# Nanobody design against 50S ribosomal protein L23

Target, eukaryotic 50S ribosomal protein L23: MDKYRIVRHPLTTEHAMKKIEDHNTLVFVCDNRASKPQIKKAVKQLYNVDCIKVNTLIRTDGLKKAYVKLKSEDDALEVANAIGII

Starting nanobody, numbered sequentially along the chain: QVQLQESGGGLEQPGGSLRLSCATSGVLSNFYAVGWYRQAPGKQRELVATFVEGDAIIYADFVEGRFTISRDNAKNTVYLQMNGLRPEDTAVYYCHALTISGSRRKRDPYWGQGTQVTVSS

Computed backbone of the complex, before any changes:
């Protein structure tokens, strides 16, 4: 059971919160070896959301930041509230 | 609607054990997810262990086999057995439940008030 290892935790920075509000996008810290398909599966299992795309970058600390854009049927604010971000 | 009450927290020495309990007012099988999160001072809340979609169990990496989540469906209670406690496990531990309902898949989270776990030498 390594799904949580792929997605470590959400980010709560001001920029990440703006992504939630303006772009229906959640921002996560992920394992640096996590692939976009793995991130997509992990988000679906952990939060029962479908995402339309995942964009990633590598942070200076070696971990991966993932921008997970949700389908229009899902509300990133609602999910953020459900997982304790806001 | 759904009420969650944690108990079992306390002060322990490194290497010690605690067992957390979360009594729920709802039927456990009706939750999409039910389990434990924790929050240390100055840090964001993080998953510890949870049941997802009935029988599946997810543990955070930092658990490293030290904690075991379990449940008693007759009592609608979820447990977290915490062994091999470390100072970094110090946090408030929250019971969390998630229901998903309706055609729009509305997500309704429920949180307990939390129970403090402190591990110090």

All structures and binding outcomes here are computational predictions, and none has been measured.

## 1. I57Y/R105Q

Predicted affinity following I57Y/R105Q turns out about unchanged. In CDR2, where I57 has no stable contact, Y57 forms a backbone hydrogen bond to target R5. In CDR3, Q105 only grazes target N48, giving up arginine's salt bridges to target D50 and D74 but escaping the like charge of target K44. These changes may offset one another, and the starting design stays the running best.

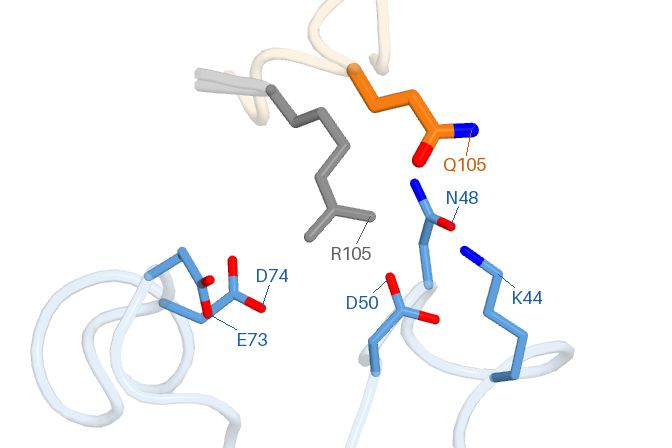
R105Q near target K44, D50 and D74, with the old side chain gray, the new one orange and target residues blue. The close-ups each come from a single predicted structure, whose polar contacts are dashed; only those that persist from model to model count as bonds in the text.

## 2. Y32H/R105W

In a word, the prediction for Y32H/R105W is worse. In CDR1, Y32 hydrogen-bonds to the backbone of target Q45 and rests against target N48. Histidine may be too short to do likewise, and tryptophan cannot replace the salt bridges of R105. The candidate has no reliable pose to test either idea.

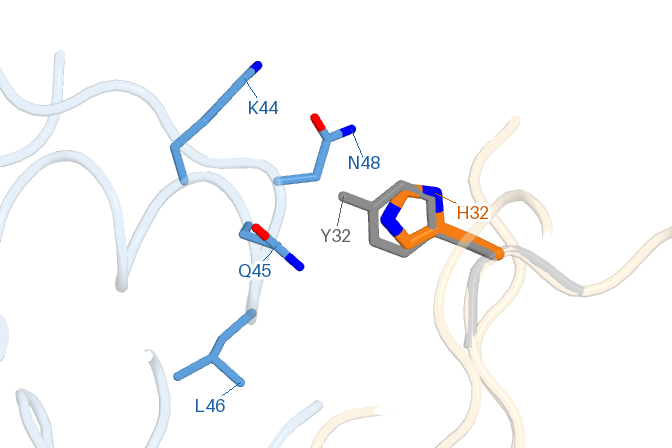
Y32H overlaid on the earlier pose, beside target Q45 and N48.

## 3. I58M/R105K

It seems that I58M/R105K, placed in the running best, is favorable to predicted binding. CDR2's I58 touches only target L46, whereas the longer, flexible M58 also reaches H9 and Y47. K105 keeps the salt bridge to target D50, loses the one to D74 and remains near K44. The broader packing is a plausible cause, though neither mutation is tested alone. Both are carried forward.

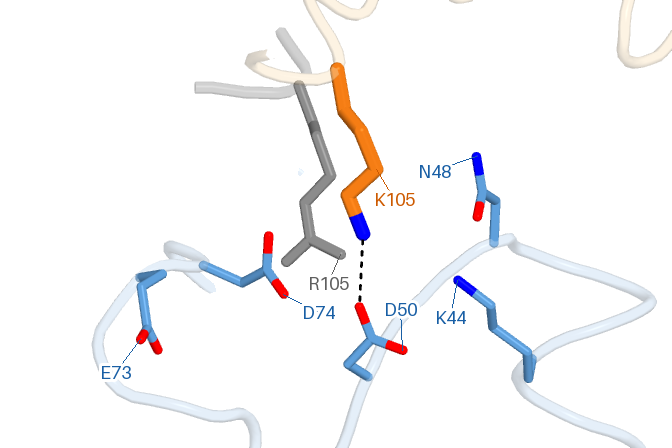
R105K among target K44, D50 and D74.

## 4. Y32F/R107K

Change: Y32F/R107K. Expected hold on the target: looser. Y32 now hydrogen-bonds to the backbone of target K44, Q45 and N48, and phenylalanine lacks its hydroxyl. CDR3's R107 bonds to the target N48 backbone, pairs with D74 and E78, and lies against E78, V79 and A82. Lysine keeps the charge but may cover that surface less well, although the new pose is too uncertain to tell.

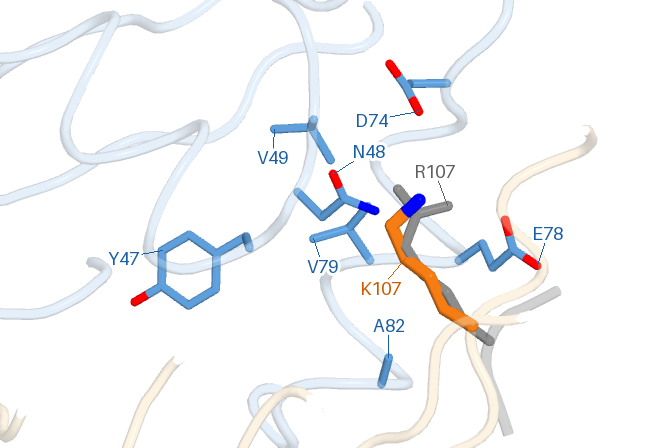
R107K with target N48, D74, E78, V79 and A82.

## 5. M58L/P109V

Carrying M58L/P109V, the binder is predicted to interact more weakly than the running best. Both sites stay hydrophobic, but branched leucine may miss some of M58's reach across target H9, L46 and Y47. Valine removes the rigid CDR3 proline that sits against target A82. No dependable pose emerges to separate these effects.

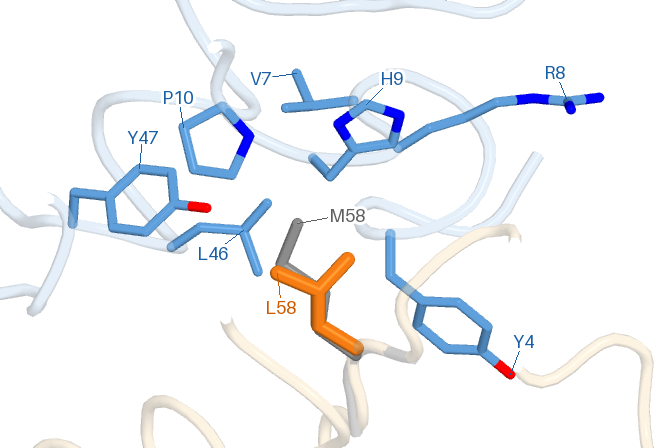
M58L facing target H9, L46 and Y47.

## 6. K105W/R107Q

For modelled binding, K105W/R107Q is very harmful. It removes the positive charges that pair with target D50, D74 and E78, and glutamine offers less surface than R107 to target V79 and A82. Either loss could matter, but the model cannot place this candidate with confidence.

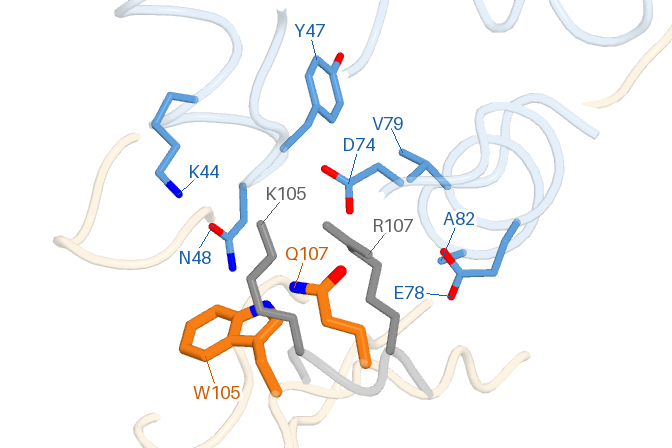
R107Q and K105W overlaid on the earlier pose, near target K44, D74, E78 and V79.

## 7. Y32S/R107Y

Computed affinity following Y32S/R107Y turns out higher. S32 gives up Y32's hydrogen bonds and packing. Y107 loses the salt bridges but lies against target V79 and A82 and hydrogen-bonds to the backbone of Y47 and N48. Elsewhere, binder R45 gains a bond to the target G84 backbone, and binder I100 shifts from target N48 to Y47.

The pair becomes the running best, so those salt bridges appear dispensable here. Tyrosine may suit the site by combining a nonpolar ring with a hydroxyl.

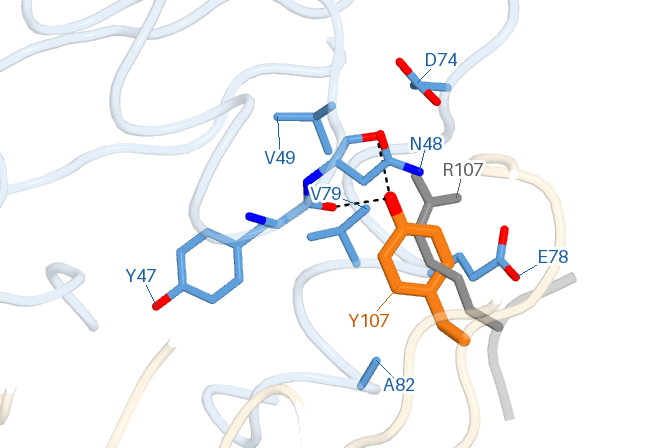
R107Y beside target Y47, N48, V79 and A82.

## 8. M58Q/Y107A

Summed up briefly, the prediction for M58Q/Y107A is much worse. Glutamine puts a polar amide where M58 now contacts target R8 and L46, while alanine strips away Y107's ring and hydroxyl. Lost packing at both sites is a reasonable explanation, though the pose is unresolved.

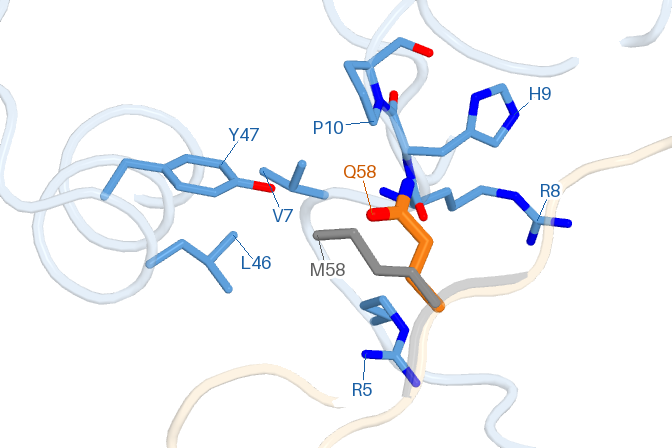
M58Q overlaid on the earlier pose, near target R8 and L46.

## 9. G54D/S103P

Placed in the running best, G54D/S103P seems unfavorable to predicted binding. Neither original residue holds a lasting contact. D54 in CDR2 merely brushes target K3 and Y4, and P103 in CDR3 stays unengaged. Binder K105 gains a bond to the target N48 backbone, but binder R45 loses target G84 and binder I100 loses target Y47. Both mutations restrict the backbone, so altered loop shape may be responsible.

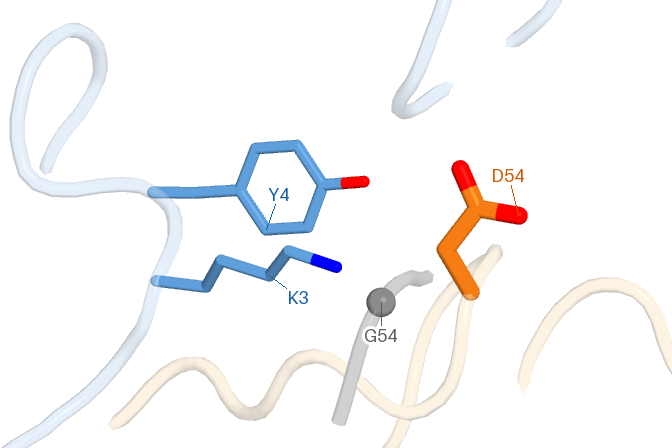
G54D near target K3 and Y4.

## 10. M58W/Y59R

Change: M58W/Y59R. Predicted grip on the target: far looser. Tryptophan may be too bulky for M58's place against target R8 and L46. Its CDR2 neighbor Y59 lightly touches target R8 and H9, so arginine could bring like charges together. Without a trustworthy pose, both remain guesses.

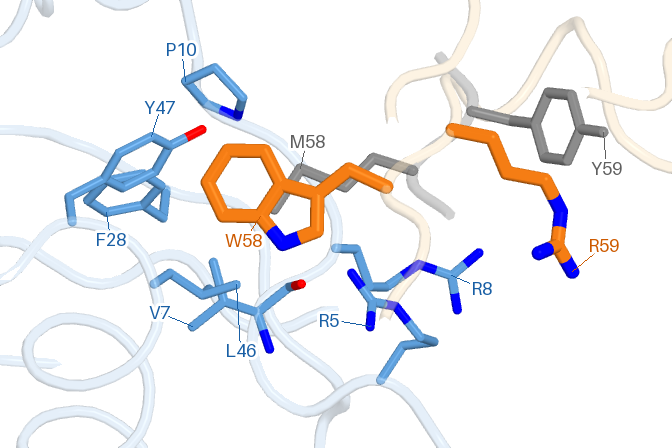
M58W and Y59R near target R8, P10 and L46.

## 11. E53P/A56G

With E53P/A56G, the binder forms a modelled interaction stronger than that of the running best. E53 only skims target Q45 and L46, whereas P53 settles against L46, a natural partner for its nonpolar ring. Position 56 has no stable contact before or after, though glycine may help CDR2 accommodate the proline. Both mutations are kept.

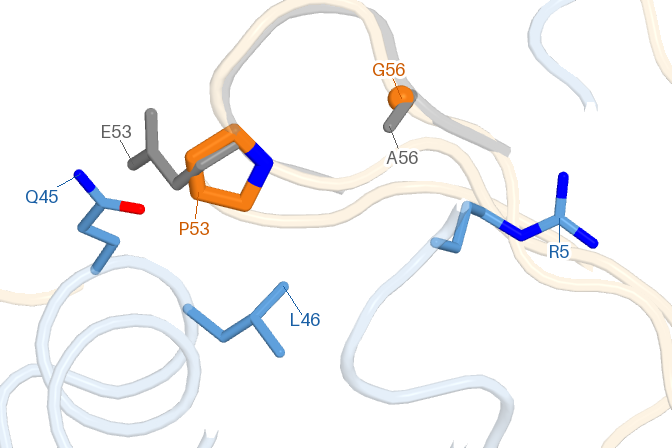
E53P and A56G near target R5, Q45 and L46.

## 12. L98Q/Y107R

For predicted binding, L98Q/Y107R is strongly detrimental. Glutamine replaces a CDR3 leucine resting on target A82. Arginine removes the ring lying along target E78, V79 and A82, plus the hydroxyl near the Y47 and N48 backbone. Earlier designs tolerate R107, but alongside Y32, so context may matter as well as the new polarity at 98. The candidate has no well-defined pose.

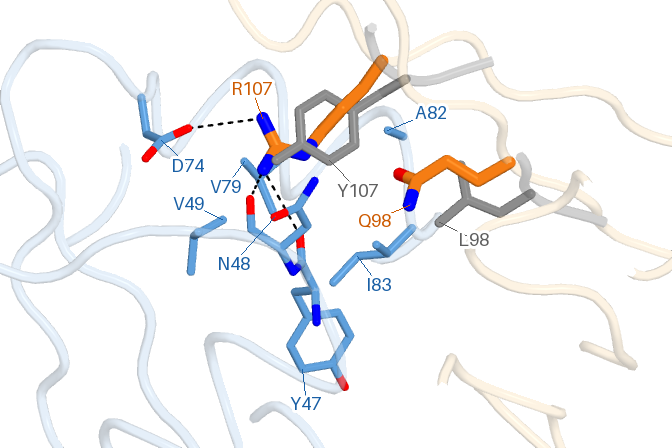
Y107R and L98Q beside target Y47, V79, A82 and I83.

## 13. P53H/I57F

Expected affinity following P53H/I57F turns out lower. H53 contacts target Q45 as well as L46, and F57 lies against target R5, which I57 hardly reaches. However, binder G102 loses its backbone hydrogen bond to target N48. The added contacts do not explain the decline, though losing proline's rigidity might contribute.

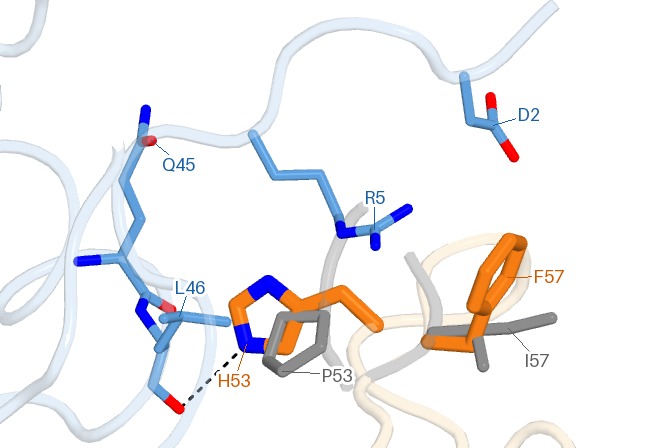
P53H and I57F near target R5, Q45 and L46.

## 14. A33F/K105H

In one word, the forecast for A33F/K105H is better. In CDR1, A33 has no lasting contact, while F33 reaches target L46 and Y47. H105 disengages, shedding the salt bridges to target D50 and D74 along with the nearby like charge of K44. Binder G102 and Y107 also lose their bonds to target N48. New hydrophobic packing may outweigh these polar losses, and the pair joins the running best.

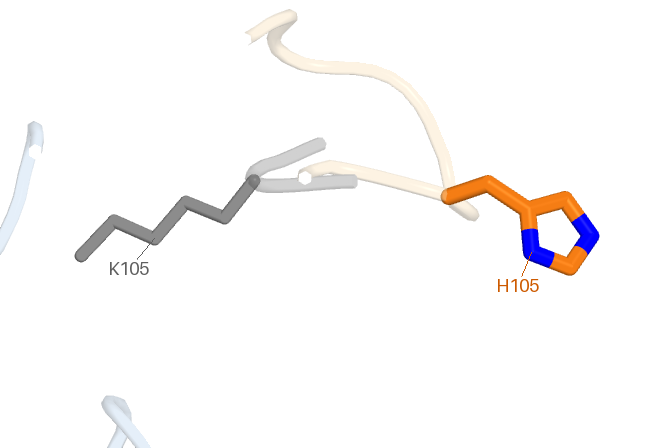
K105H with the old binder overlaid on the new pose, and no target residue close enough to draw.

## 15. P53E/L98I

It appears that P53E/L98I, added to the running best, is highly unfavorable to computed binding. E53 trades proline's contact with target L46 for a salt bridge to K3, while I98 retains leucine's partners, target A82 and I83. Binder V52 also loses target L46, binder M58 swaps target H9 for Y4, and binder S101 gains a backbone bond to target N48. The pattern suggests CDR2 slipping off L46, though isoleucine's shape could also contribute.

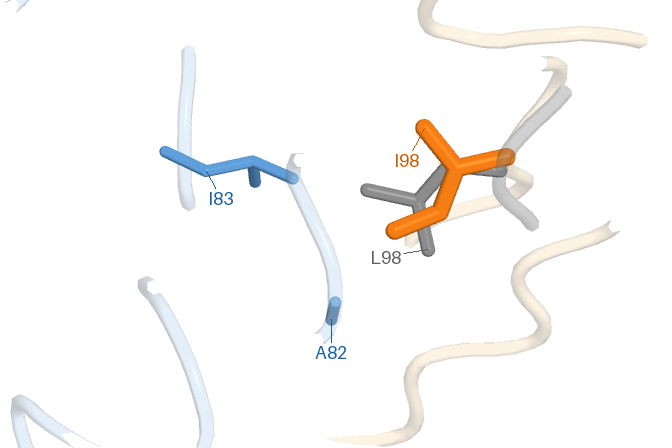
L98I against target A82 and I83.

## 16. F33L/S101A

Change: F33L/S101A. Modelled hold on the target: looser. L33 keeps target Y47 but exchanges L46 for I83. In CDR3, A101 loses serine's faint contact with target N48. An aromatic ring may span L46 and Y47 better than leucine does, but the two mutations are not separated.

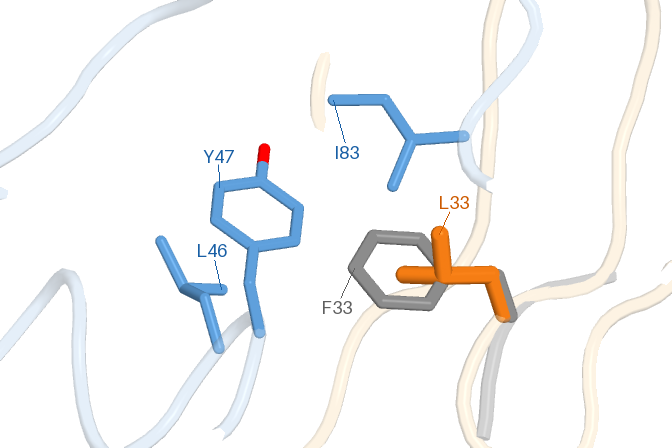
F33L among target L46, Y47 and I83.

## 17. I100F/S101D

Carrying I100F/S101D, the binder is expected to interact far more weakly than the running best. I100 contacts target Y47 and N48, but F100 keeps only N48, and D101 loses serine's light touch there. Binder Y107 moves its hydrogen bond from the backbone of target Y47 to L46 and leaves E78, which forms a salt bridge with binder K106. Binder M58 loses target H9. The larger ring or the new charge may be displacing CDR3 from Y47.

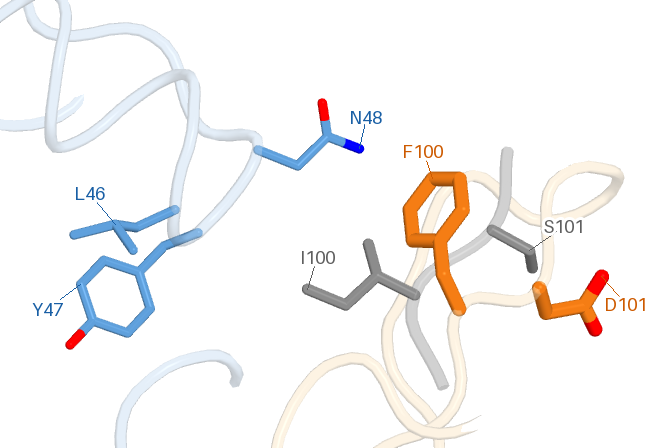
I100F and S101D near target L46, Y47 and N48.

## 18. F33D/I57H

For binding as modelled, F33D/I57H is severely damaging. D33 only grazes target Y47 and I83, abandoning F33's packing against L46 and Y47. H57 gains a backbone hydrogen bond to target R5, and binder H105 gains a hydrogen bond to target D74. These probably cannot compensate for placing a charge beside a hydrophobic patch.

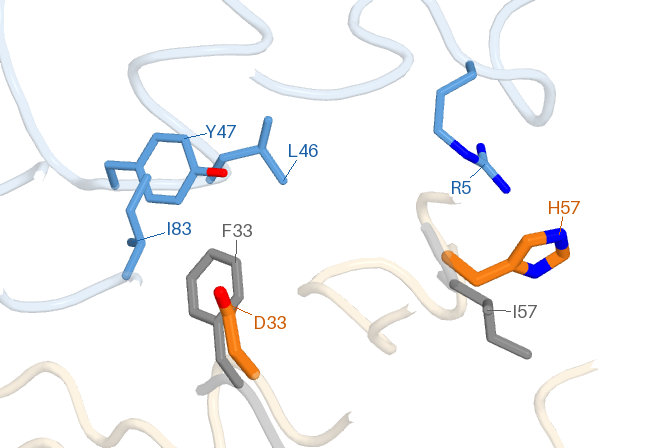
F33D and I57H near target R5, L46, Y47 and I83.

## What the target wants

The best design is candidate 14, which carries Y32S/A33F/E53P/A56G/I58M/R105H/R107Y. It has a confidently modelled interface and is predicted to bind far better than the starting design.

Final sequence: QVQLQESGGGLEQPGGSLRLSCATSGVLSNFSFVGWYRQAPGKQRELVATFVPGDGIMYADFVEGRFTISRDNAKNTVYLQMNGLRPEDTAVYYCHALTISGSRHKYDPYWGQGTQVTVSS

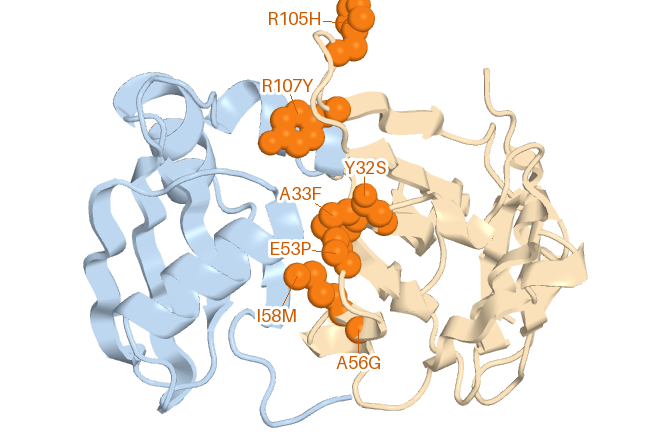
The final complex, with the target pale blue, the binder pale orange and side chains that differ from the start as orange spheres.

The predictions favor nonpolar coverage of two helical patches, with the caveat that every mutation is tested in a pair. At target L46 and Y47, they favor an aromatic residue at binder 33, compact V52 and P53, and aliphatic I100. Flexible M58 links target L46 to the R8 and H9 strand.

Along target E78, V79, A82 and I83, the preferred design uses hydrophobic L98 and P109, plus Y107, which also bonds to the target Y47 backbone. Polar anchors border these patches: binder H96, Y37 and R45 bond to the backbone of target A82, I83 and G84, respectively, and binder D61 pairs with target R8. These anchors, V52 and W111, which rests on target G84, are never mutated.

The predictions disfavor candidates with acidic residues at binder 33 or 53, glutamine at 58 or 98, or bulky rings at 58 or 100. Even conservative swaps at the packing sites appear in weaker candidates. Salt bridges from binder 105 and 107 seem expendable, and new polar contacts at the edge do not appear to repay lost packing around target L46 and Y47.